Single replacements in a minibinder against a cyanobacterial NifU family protein

The target was a SUF system NifU family Fe-S cluster assembly protein from Cyanophyceae, possibly a single domain of the full protein. The binder was an 81-residue minibinder.

Target sequence: MNTQNHLRNLQHQTILERAKYPQNRGKTNPIDRYQIGDNPLCGDRIELTIKFSQTKQIIEDIKFQGKGCVLTIASADLMAEILLGKTREEALEITEKFRQMLKGEISLSDNLPKLNIFQGVSQFPIRIKCVLLSWHTLKTALESPN

Starting binder sequence: MSKMELELLLALVEHYWRMYKKNPEKTKKEAVKHFIQIVNENPEITREFKRKVGKNPEEATVEELYRFLRSYLKEKIKELQ

The two are predicted to dock like this:
Amino acid sequence: MNTQNHLRNLQHQTILERAKYPQNRGKTNPIDRYQIGDNPLCGDRIELTIKFSQTKQIIEDIKFQGKGCVLTIASADLMAEILLGKTREEALEITEKFRQMLKGEISLSDNLPKLNIFQGVSQFPIRIKCVLLSWHTLKTALESPN
Amino acid sequence: MSKMELELLLALVEHYWRMYKKNPEKTKKEAVKHFIQIVNENPEITREFKRKVGKNPEEATVEELYRFLRSYLKEKIKELQ
């Protein structure tokens, strides 16, 4: 009871803090990949830039810009943090696991505990869309031939 | 509801209102969906909406939904300070 309310309060506080003070807003240098993702029905828009390692297998840097609600911005910032240093394949796998968690199909493992701050969003399909915008943008960026 | 949850909801409400004001014709349906969901997610908010606005949230205009939510959430946040 009090512990559950405390956990929910910390999750919401973390979302608000990441949206207010994102650490990964910006553009990479160089820009090896550029991708726009938007939601035309609400006007939210994310621009994603990625720097790859020389072998092009590892995300060496990832940054975002754009506008969105607190869920969209917090999710984009956290995505950039989690995917830093991941391979392209790992990034796609994490993206799919996160989508499944938001839809209530799985629980995230202990090695992705930071994403659990969005666990309560799964009850609200409209909010799932906000949270997933940056991750969909990433998927499109990584699946592009160039 | 905790103060942080109320602040998150207020931030969502203000965001979708801002998007609606920029382009009402394109964004109205999405804003209304978000506002109705917020009114209905907590029974106390639902009851207070019906009492003060006099209709179900699904029957309300986007303006009625916004004015209620902004006022309700700001008042509740202030009570927790």
């Amino acid at each position: 009871m009090n512990t559950q309310n405390h956990l929910r309060n910390l999750q919401h506080q973390t979302i608000l803090e990441r949206a207010k003070y994102p650490q990964n807003r910006g553009k990479t240098n160089p820009i090896d990949r550029y991708q726009i993702g938007d939601n035309p029905l609400c006007g939210d828009r994310i621009e994603l830039t990625i720097k790859f390692s020389q072998t092009k297998q590892i995300i060496e840097d990832i940054k975002f810009q754009g506008k969105g609600c607190v869920l969209t911005i917090a999710s984009a910032d956290l995505m950039a943090e989690i995917l830093l240093g991941k391979t392209r394949e790992e990034a796609l796998e994490i993206t799919e696991k996160f989508r499944q968690m938001l839809k209530g199909e799985i629980s995230l493992s202990d090695n992705l505990p930071k994403l659990n701050i969005f666990q309560g969003v799964s009850q609200f399909p409209i909010r799932i869309k906000c949270v997933l915008l940056s991750w969909h943008t990433l998927k499109t960026a990584l699946e592009s031939p160039n | 509801m905790s103060k942080m949850e109320l602040e998150l909801l207020l931030a969502l409400v203000e965001h979708y209102w801002r998007m609606y004001k920029k382009n009402p014709e394109k964004t109205k349906k999405e804003a209304v969906k978000h506002f109705i969901q917020i009114v209905n997610e907590n029974p106390e908010i639902t009851r207070e909406f019906k009492r003060k606005v006099g209709k179900n949230p699904e029957e309300a205009t986007v303006e009625e939904l916004y004015r209620f939510l902004r006022s309700y959430l700001k008042e509740k946040i202030k009570e927790l300070q």

The site on the target comprised a helical stretch from R8 to L16, the loop and strand residues from N39 to D44, the segment from K67 to L71, and a patch formed by F124, I126, R127, K129 and C130. The binder faced it with its first two helices.

All structures and outcomes were computed, and none was measured in an assay. At each step a script made one replacement in the incumbent, the best design up to that point, and the variant was compared with it.

In step 1, variant E5A showed a predicted loss in affinity for the target. The glutamate, in binder helix 1, had rested against target H12, whereas alanine made no stable contact. A methyl group was probably too short to reach the histidine. The starting design remained the incumbent.

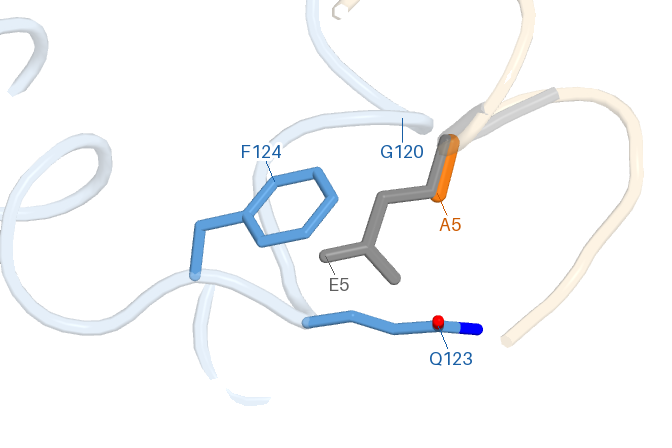
E5A near target G120, Q123 and F124, with the old binder laid onto the new pose; the old side chain is gray, the new one orange and target residues blue. Dashes in these pictures mark polar contacts in a single prediction; the discussion ignores those that don't recur across predictions.

In step 2, the predicted affinity of E30R was far lower than the incumbent's. In helix 2, binder E30 had lain against target L41 and C42 and formed a salt bridge with K129. Arginine retained only the C42 contact. Losing the carboxylate that complemented K129 was a likely cause, perhaps compounded by placing a positive charge near that lysine.

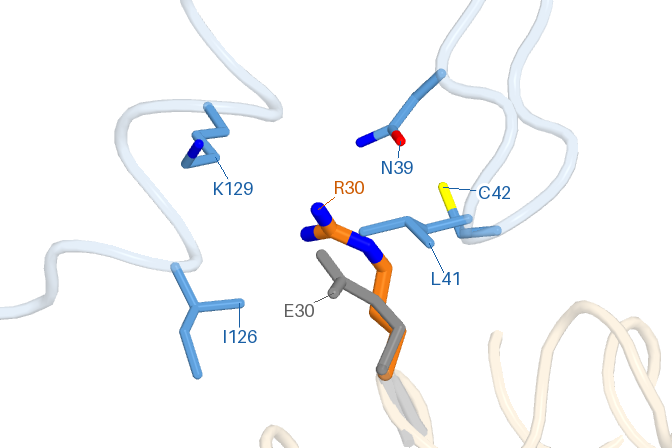
E30R with target N39, L41, C42, I126 and K129.

In step 3, L8Y sharply lowered predicted affinity. Binder L8, in helix 1, had nestled against target H12, I15 and L16. Tyrosine kept these partners and added V70, but the binder shifted. New contacts formed near its N-terminus, while binder L12 lost target C69 and R127. The larger ring appeared to fit only by displacing the helix.

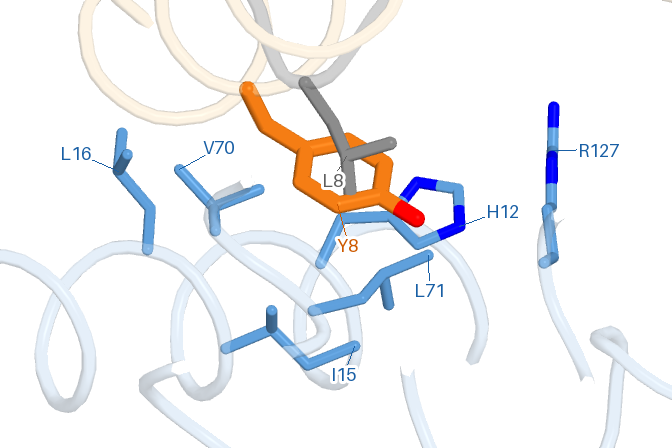
L8Y with target H12, I15, L16, V70, L71 and R127.

In step 4, the effect of L9P on modelled binding was a large reduction. Binder L9 had only grazed target R127, and proline had no lasting contact. The pose moved, separating binder E5 from target H12 and binder L12 from target C69. Proline lacks the amide hydrogen needed for helical hydrogen bonding, so distortion of helix 1 was a plausible explanation.

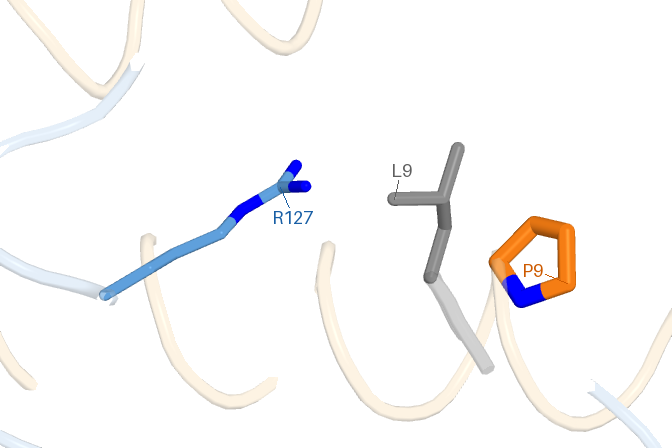
L9P with target R127.

In step 5, the A11D variant was computed to bind far less favorably than the incumbent. Binder A11, in helix 1, had sat against target V70, and with aspartate there the complex could not be modelled reliably. This spot probably had little room beyond a methyl group, and a valine offers nothing to stabilize a charge.

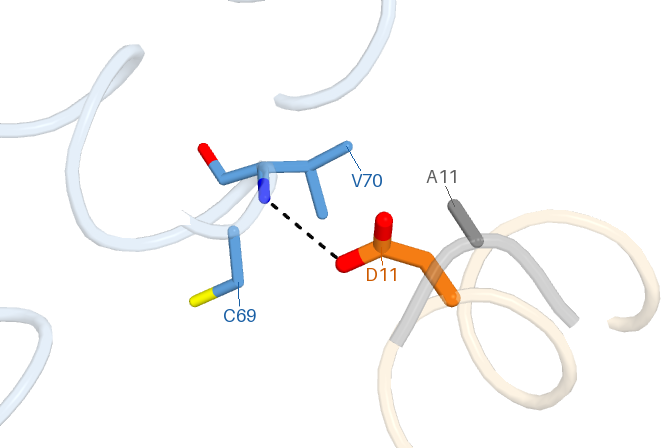
A11D with target C69 and V70.

In step 6, variant E5D showed a predicted gain in affinity. Where binder E5 had simply leaned on target H12, aspartate formed a hydrogen bond to it and a salt bridge with target R8. With the charge unchanged and the side chain one methylene shorter, the carboxylate was apparently better placed for both partners. E5D was carried forward as the incumbent.

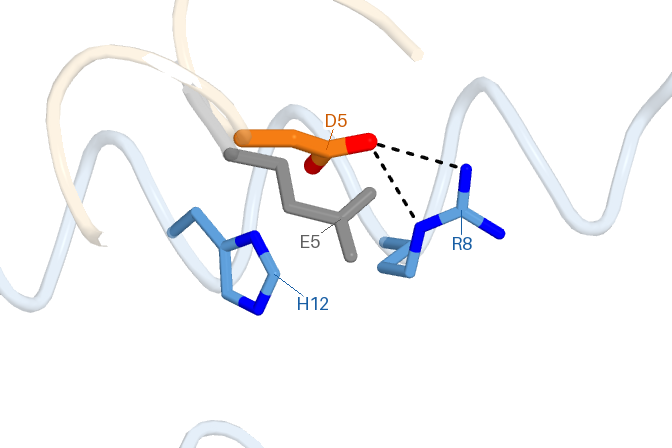
E5D with target R8 and H12.

In step 7, predicted affinity for E41H fell far below that of the new incumbent. Binder E41, in helix 2, had lain against target F124 and formed a salt bridge with R127. The histidine variant had no dependable pose. A mostly neutral imidazole presumably could not substitute for the carboxylate opposite the arginine.

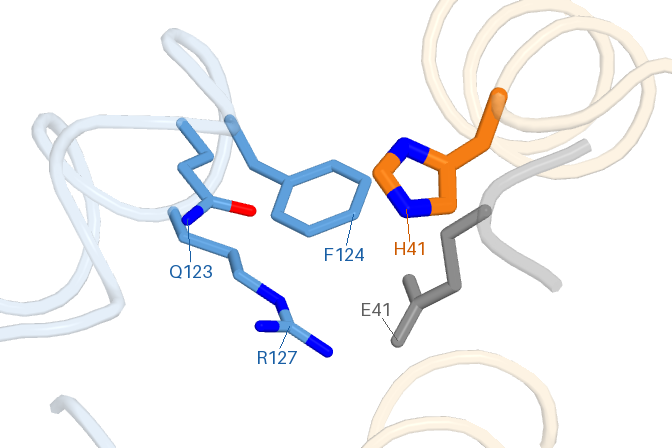
E41H with target Q123, F124 and R127.

In step 8, I38V greatly reduced predicted affinity. Isoleucine and valine at this helix 2 position both made only marginal contact with target R127, so direct contacts did not explain the result. Elsewhere, binder Y16 gained target I126, but binder K26 and T27 lost target P40 and C42, and binder K22 moved away from target K67. Isoleucine may have helped set the packing of the binder's own helices.

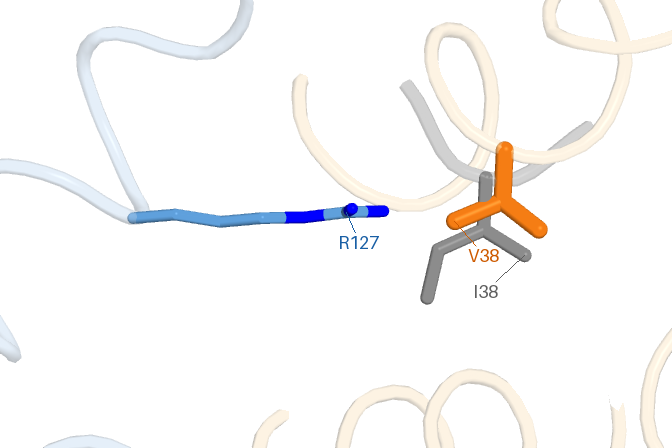
I38V with target R127.

In step 9, the predicted effect of H15I was a severe weakening of binding. From helix 1, binder H15 had hydrogen-bonded to target D44 and to the backbone of C69 while lying against G68 and C69. No reliable placement was found for the isoleucine variant. An aliphatic side chain can form neither hydrogen bond, which probably accounted for the loss.

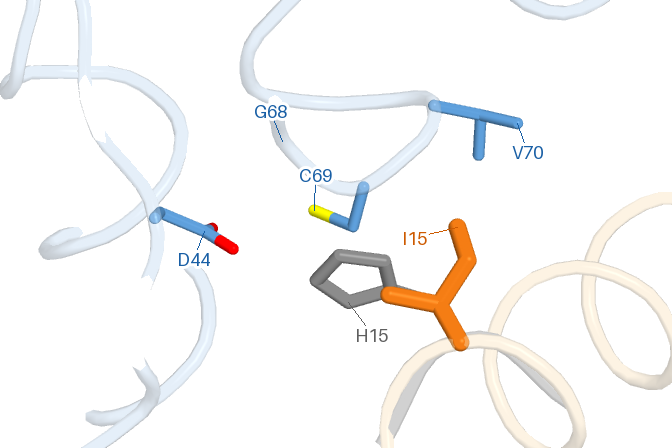
H15I with target D44, G68, C69 and V70, the variant laid onto the earlier design's pose.

In step 10, the modelled I38Q variant bound much less favorably than the incumbent. Glutamine lost isoleucine's light contact with target R127, and the binder moved. Some contacts appeared, including binder H15 with target C42, but the salt bridge from binder D5 to target R8 and the hydrogen bond from binder S2 to target N9 broke. Together with I38V, this suggested an indirect role for isoleucine that neither a smaller nor a polar residue could fill.

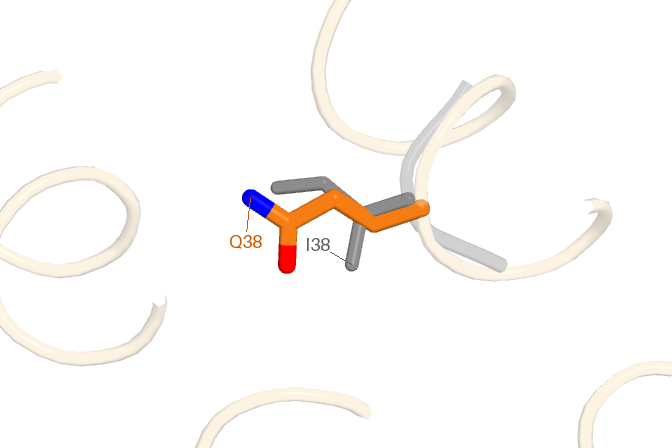
I38Q with the old binder laid onto the new pose, and no target residue near enough to be drawn.

In step 11, variant E41N showed a large predicted loss in affinity. The glutamate's contacts with target F124 and R127 gave way to an uncertain pose. Asparagine can form hydrogen bonds, but it is shorter and uncharged, and polarity alone seemed insufficient.

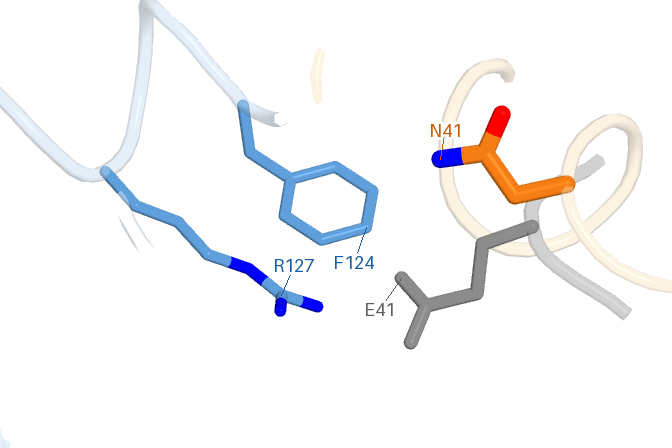
E41N with target F124 and R127.

In step 12, the computed affinity of E41M was far lower than the incumbent's. Methionine approximates the reach of glutamate and could in principle cover target F124, yet this variant also lacked a trustworthy pose. That pointed to the salt bridge with target R127 as the feature it could not reproduce.

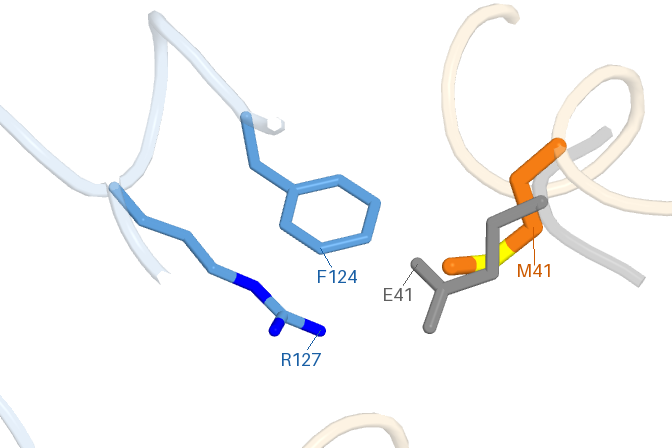
E41M with target F124 and R127.

In step 13, Y16L cut predicted affinity steeply. Binder Y16, in helix 1, had lain against target C42 and C69, and the leucine variant could not be positioned with confidence. Leucine is hydrophobic but shorter and not planar, so it may have been unable to span the two cysteines as the ring did.

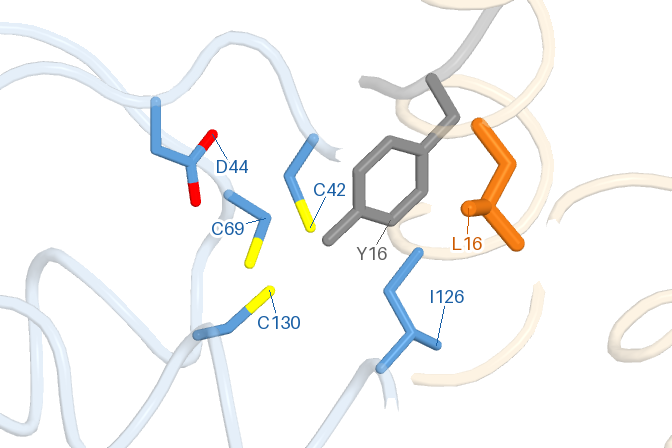
Y16L with target C42, D44, C69, I126 and C130.

In step 14, the effect of E30L on predicted binding was a large reduction. In the incumbent, binder E30 touched target L41, C42 and I126 and paired with K129. Leucine kept L41 and C42 but lost the other two, and binder K26 and T27 came away from target P40 and C42. As with E30R, the result suggested that packing could not make up for the missing negative charge.

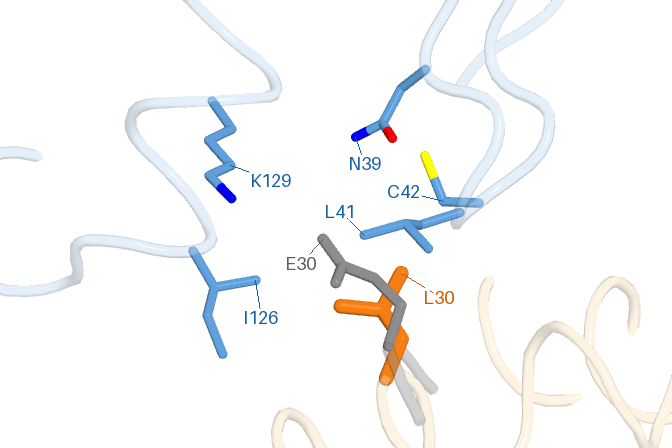
E30L with target N39, L41, C42, I126 and K129.

In step 15, the A11I variant was predicted to bind far less favorably than the incumbent. Isoleucine should chemically suit target V70, the partner of binder A11, but no credible pose emerged. Because a charged and a hydrophobic replacement had both fared badly, size appeared to be the shared problem.

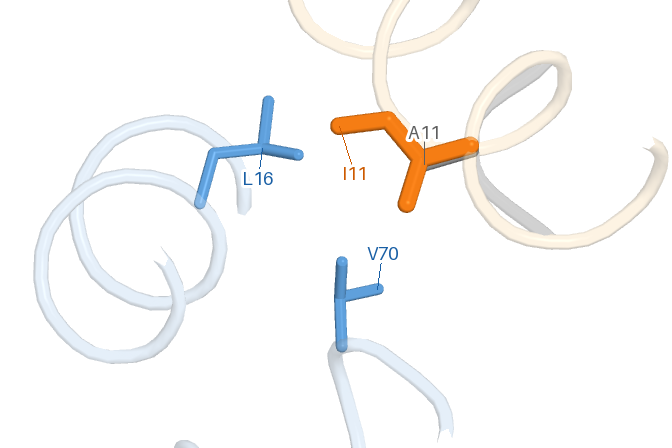
A11I with target L16 and V70, the variant laid onto the earlier design's pose.

In step 16, variant K22Y showed a predicted loss in affinity. Binder K22, in helix 1, had been close to the like-charged target K67. Tyrosine removed that pairing and settled against target L41, C42 and G43, and binder R18 gained a salt bridge with target D44. However, the pose shifted, pulling binder L12 off target C69 and R127 and binder M4 off target N9. These losses apparently outweighed the gains, and the E5D design remained the incumbent.

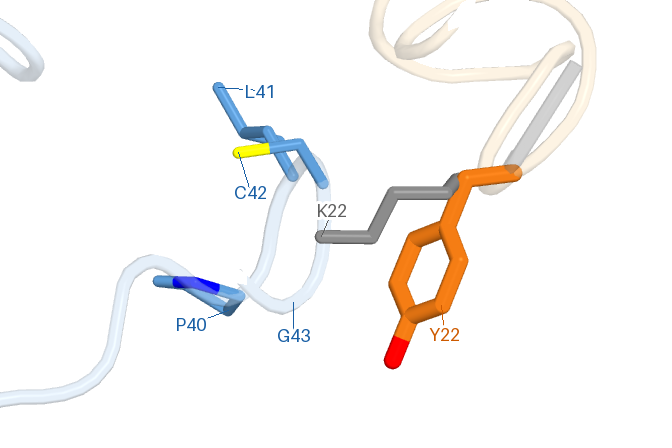
K22Y with target P40, L41, C42 and G43, the old binder laid onto the new pose.

In step 17, the predicted affinity of E7Y was higher than the incumbent's. At this helix 1 position, both glutamate and tyrosine only brushed target L16, so the contacts did not account for the gain. An uncharged aromatic residue may be a better neighbor for leucine, although this remained conjecture. The replacement was kept, making E5D/E7Y the incumbent.

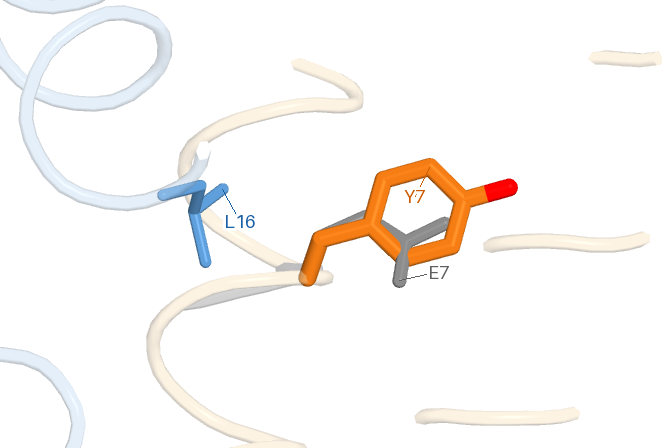
E7Y with target L16.

In step 18, E41T strongly lowered predicted affinity. Short, neutral threonine took the place of the glutamate that engaged target F124 and R127, and the pose again became indeterminate. Like histidine, asparagine and methionine, it offered the arginine no negative charge, the most likely common cause.

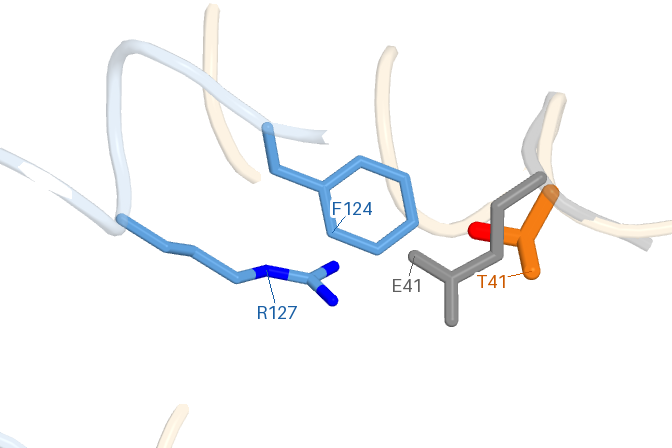
E41T with target F124 and R127, the variant laid onto the earlier design's pose.

In step 19, the computed effect of K33R on binding was a large reduction. Lysine and arginine at this helix 2 position both rested on target I126. Elsewhere, binder H15 lost its hydrogen bond to the target C69 backbone, binder Y16 lost C69, and binder E30 lost I126. The bulkier guanidinium group may have disturbed the fit despite preserving the charge. The incumbent was unchanged.

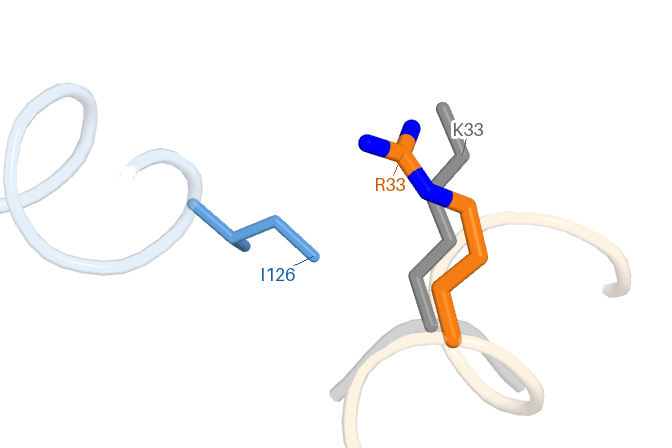
K33R with target I126.

The best design overall was E5D/E7Y. It had a confidently modelled interface and was predicted to bind far better than the starting design.

Final binder sequence: MSKMDLYLLLALVEHYWRMYKKNPEKTKKEAVKHFIQIVNENPEITREFKRKVGKNPEEATVEELYRFLRSYLKEKIKELQ

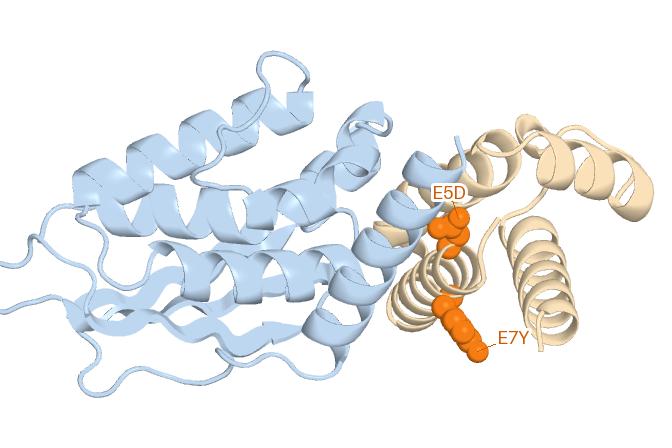
The final complex, with the target in pale blue, the binder in pale orange and the side chains changed by E5D/E7Y as orange spheres.

Overall, the predictions favored a binder that met the target's basic residues with well-placed carboxylates: D5 opposite target R8 and H12, E30 opposite K129, and E41 opposite R127. Between these, they favored the hydrogen-bonding H15 at target D44 and the C69 backbone, and the aromatic Y16 across target C42 and C69. Close packing appeared to call for a small residue at binder position 11, against target V70, and for leucine over tyrosine at position 8. Binder L12 was never replaced, but its contacts with target C69 and R127 were lost in several variants with lower predicted affinity.

At the margins, the models preferred tyrosine at binder position 7 and isoleucine at 38, for reasons the contacts left unclear, and lysine over arginine at 33. They disfavored neutralizing or reversing the interface carboxylates, proline within helix 1, and added bulk at positions 8, 11 and 22. New contacts did not improve predicted binding when they came at the cost of shifting the binder off its existing ones.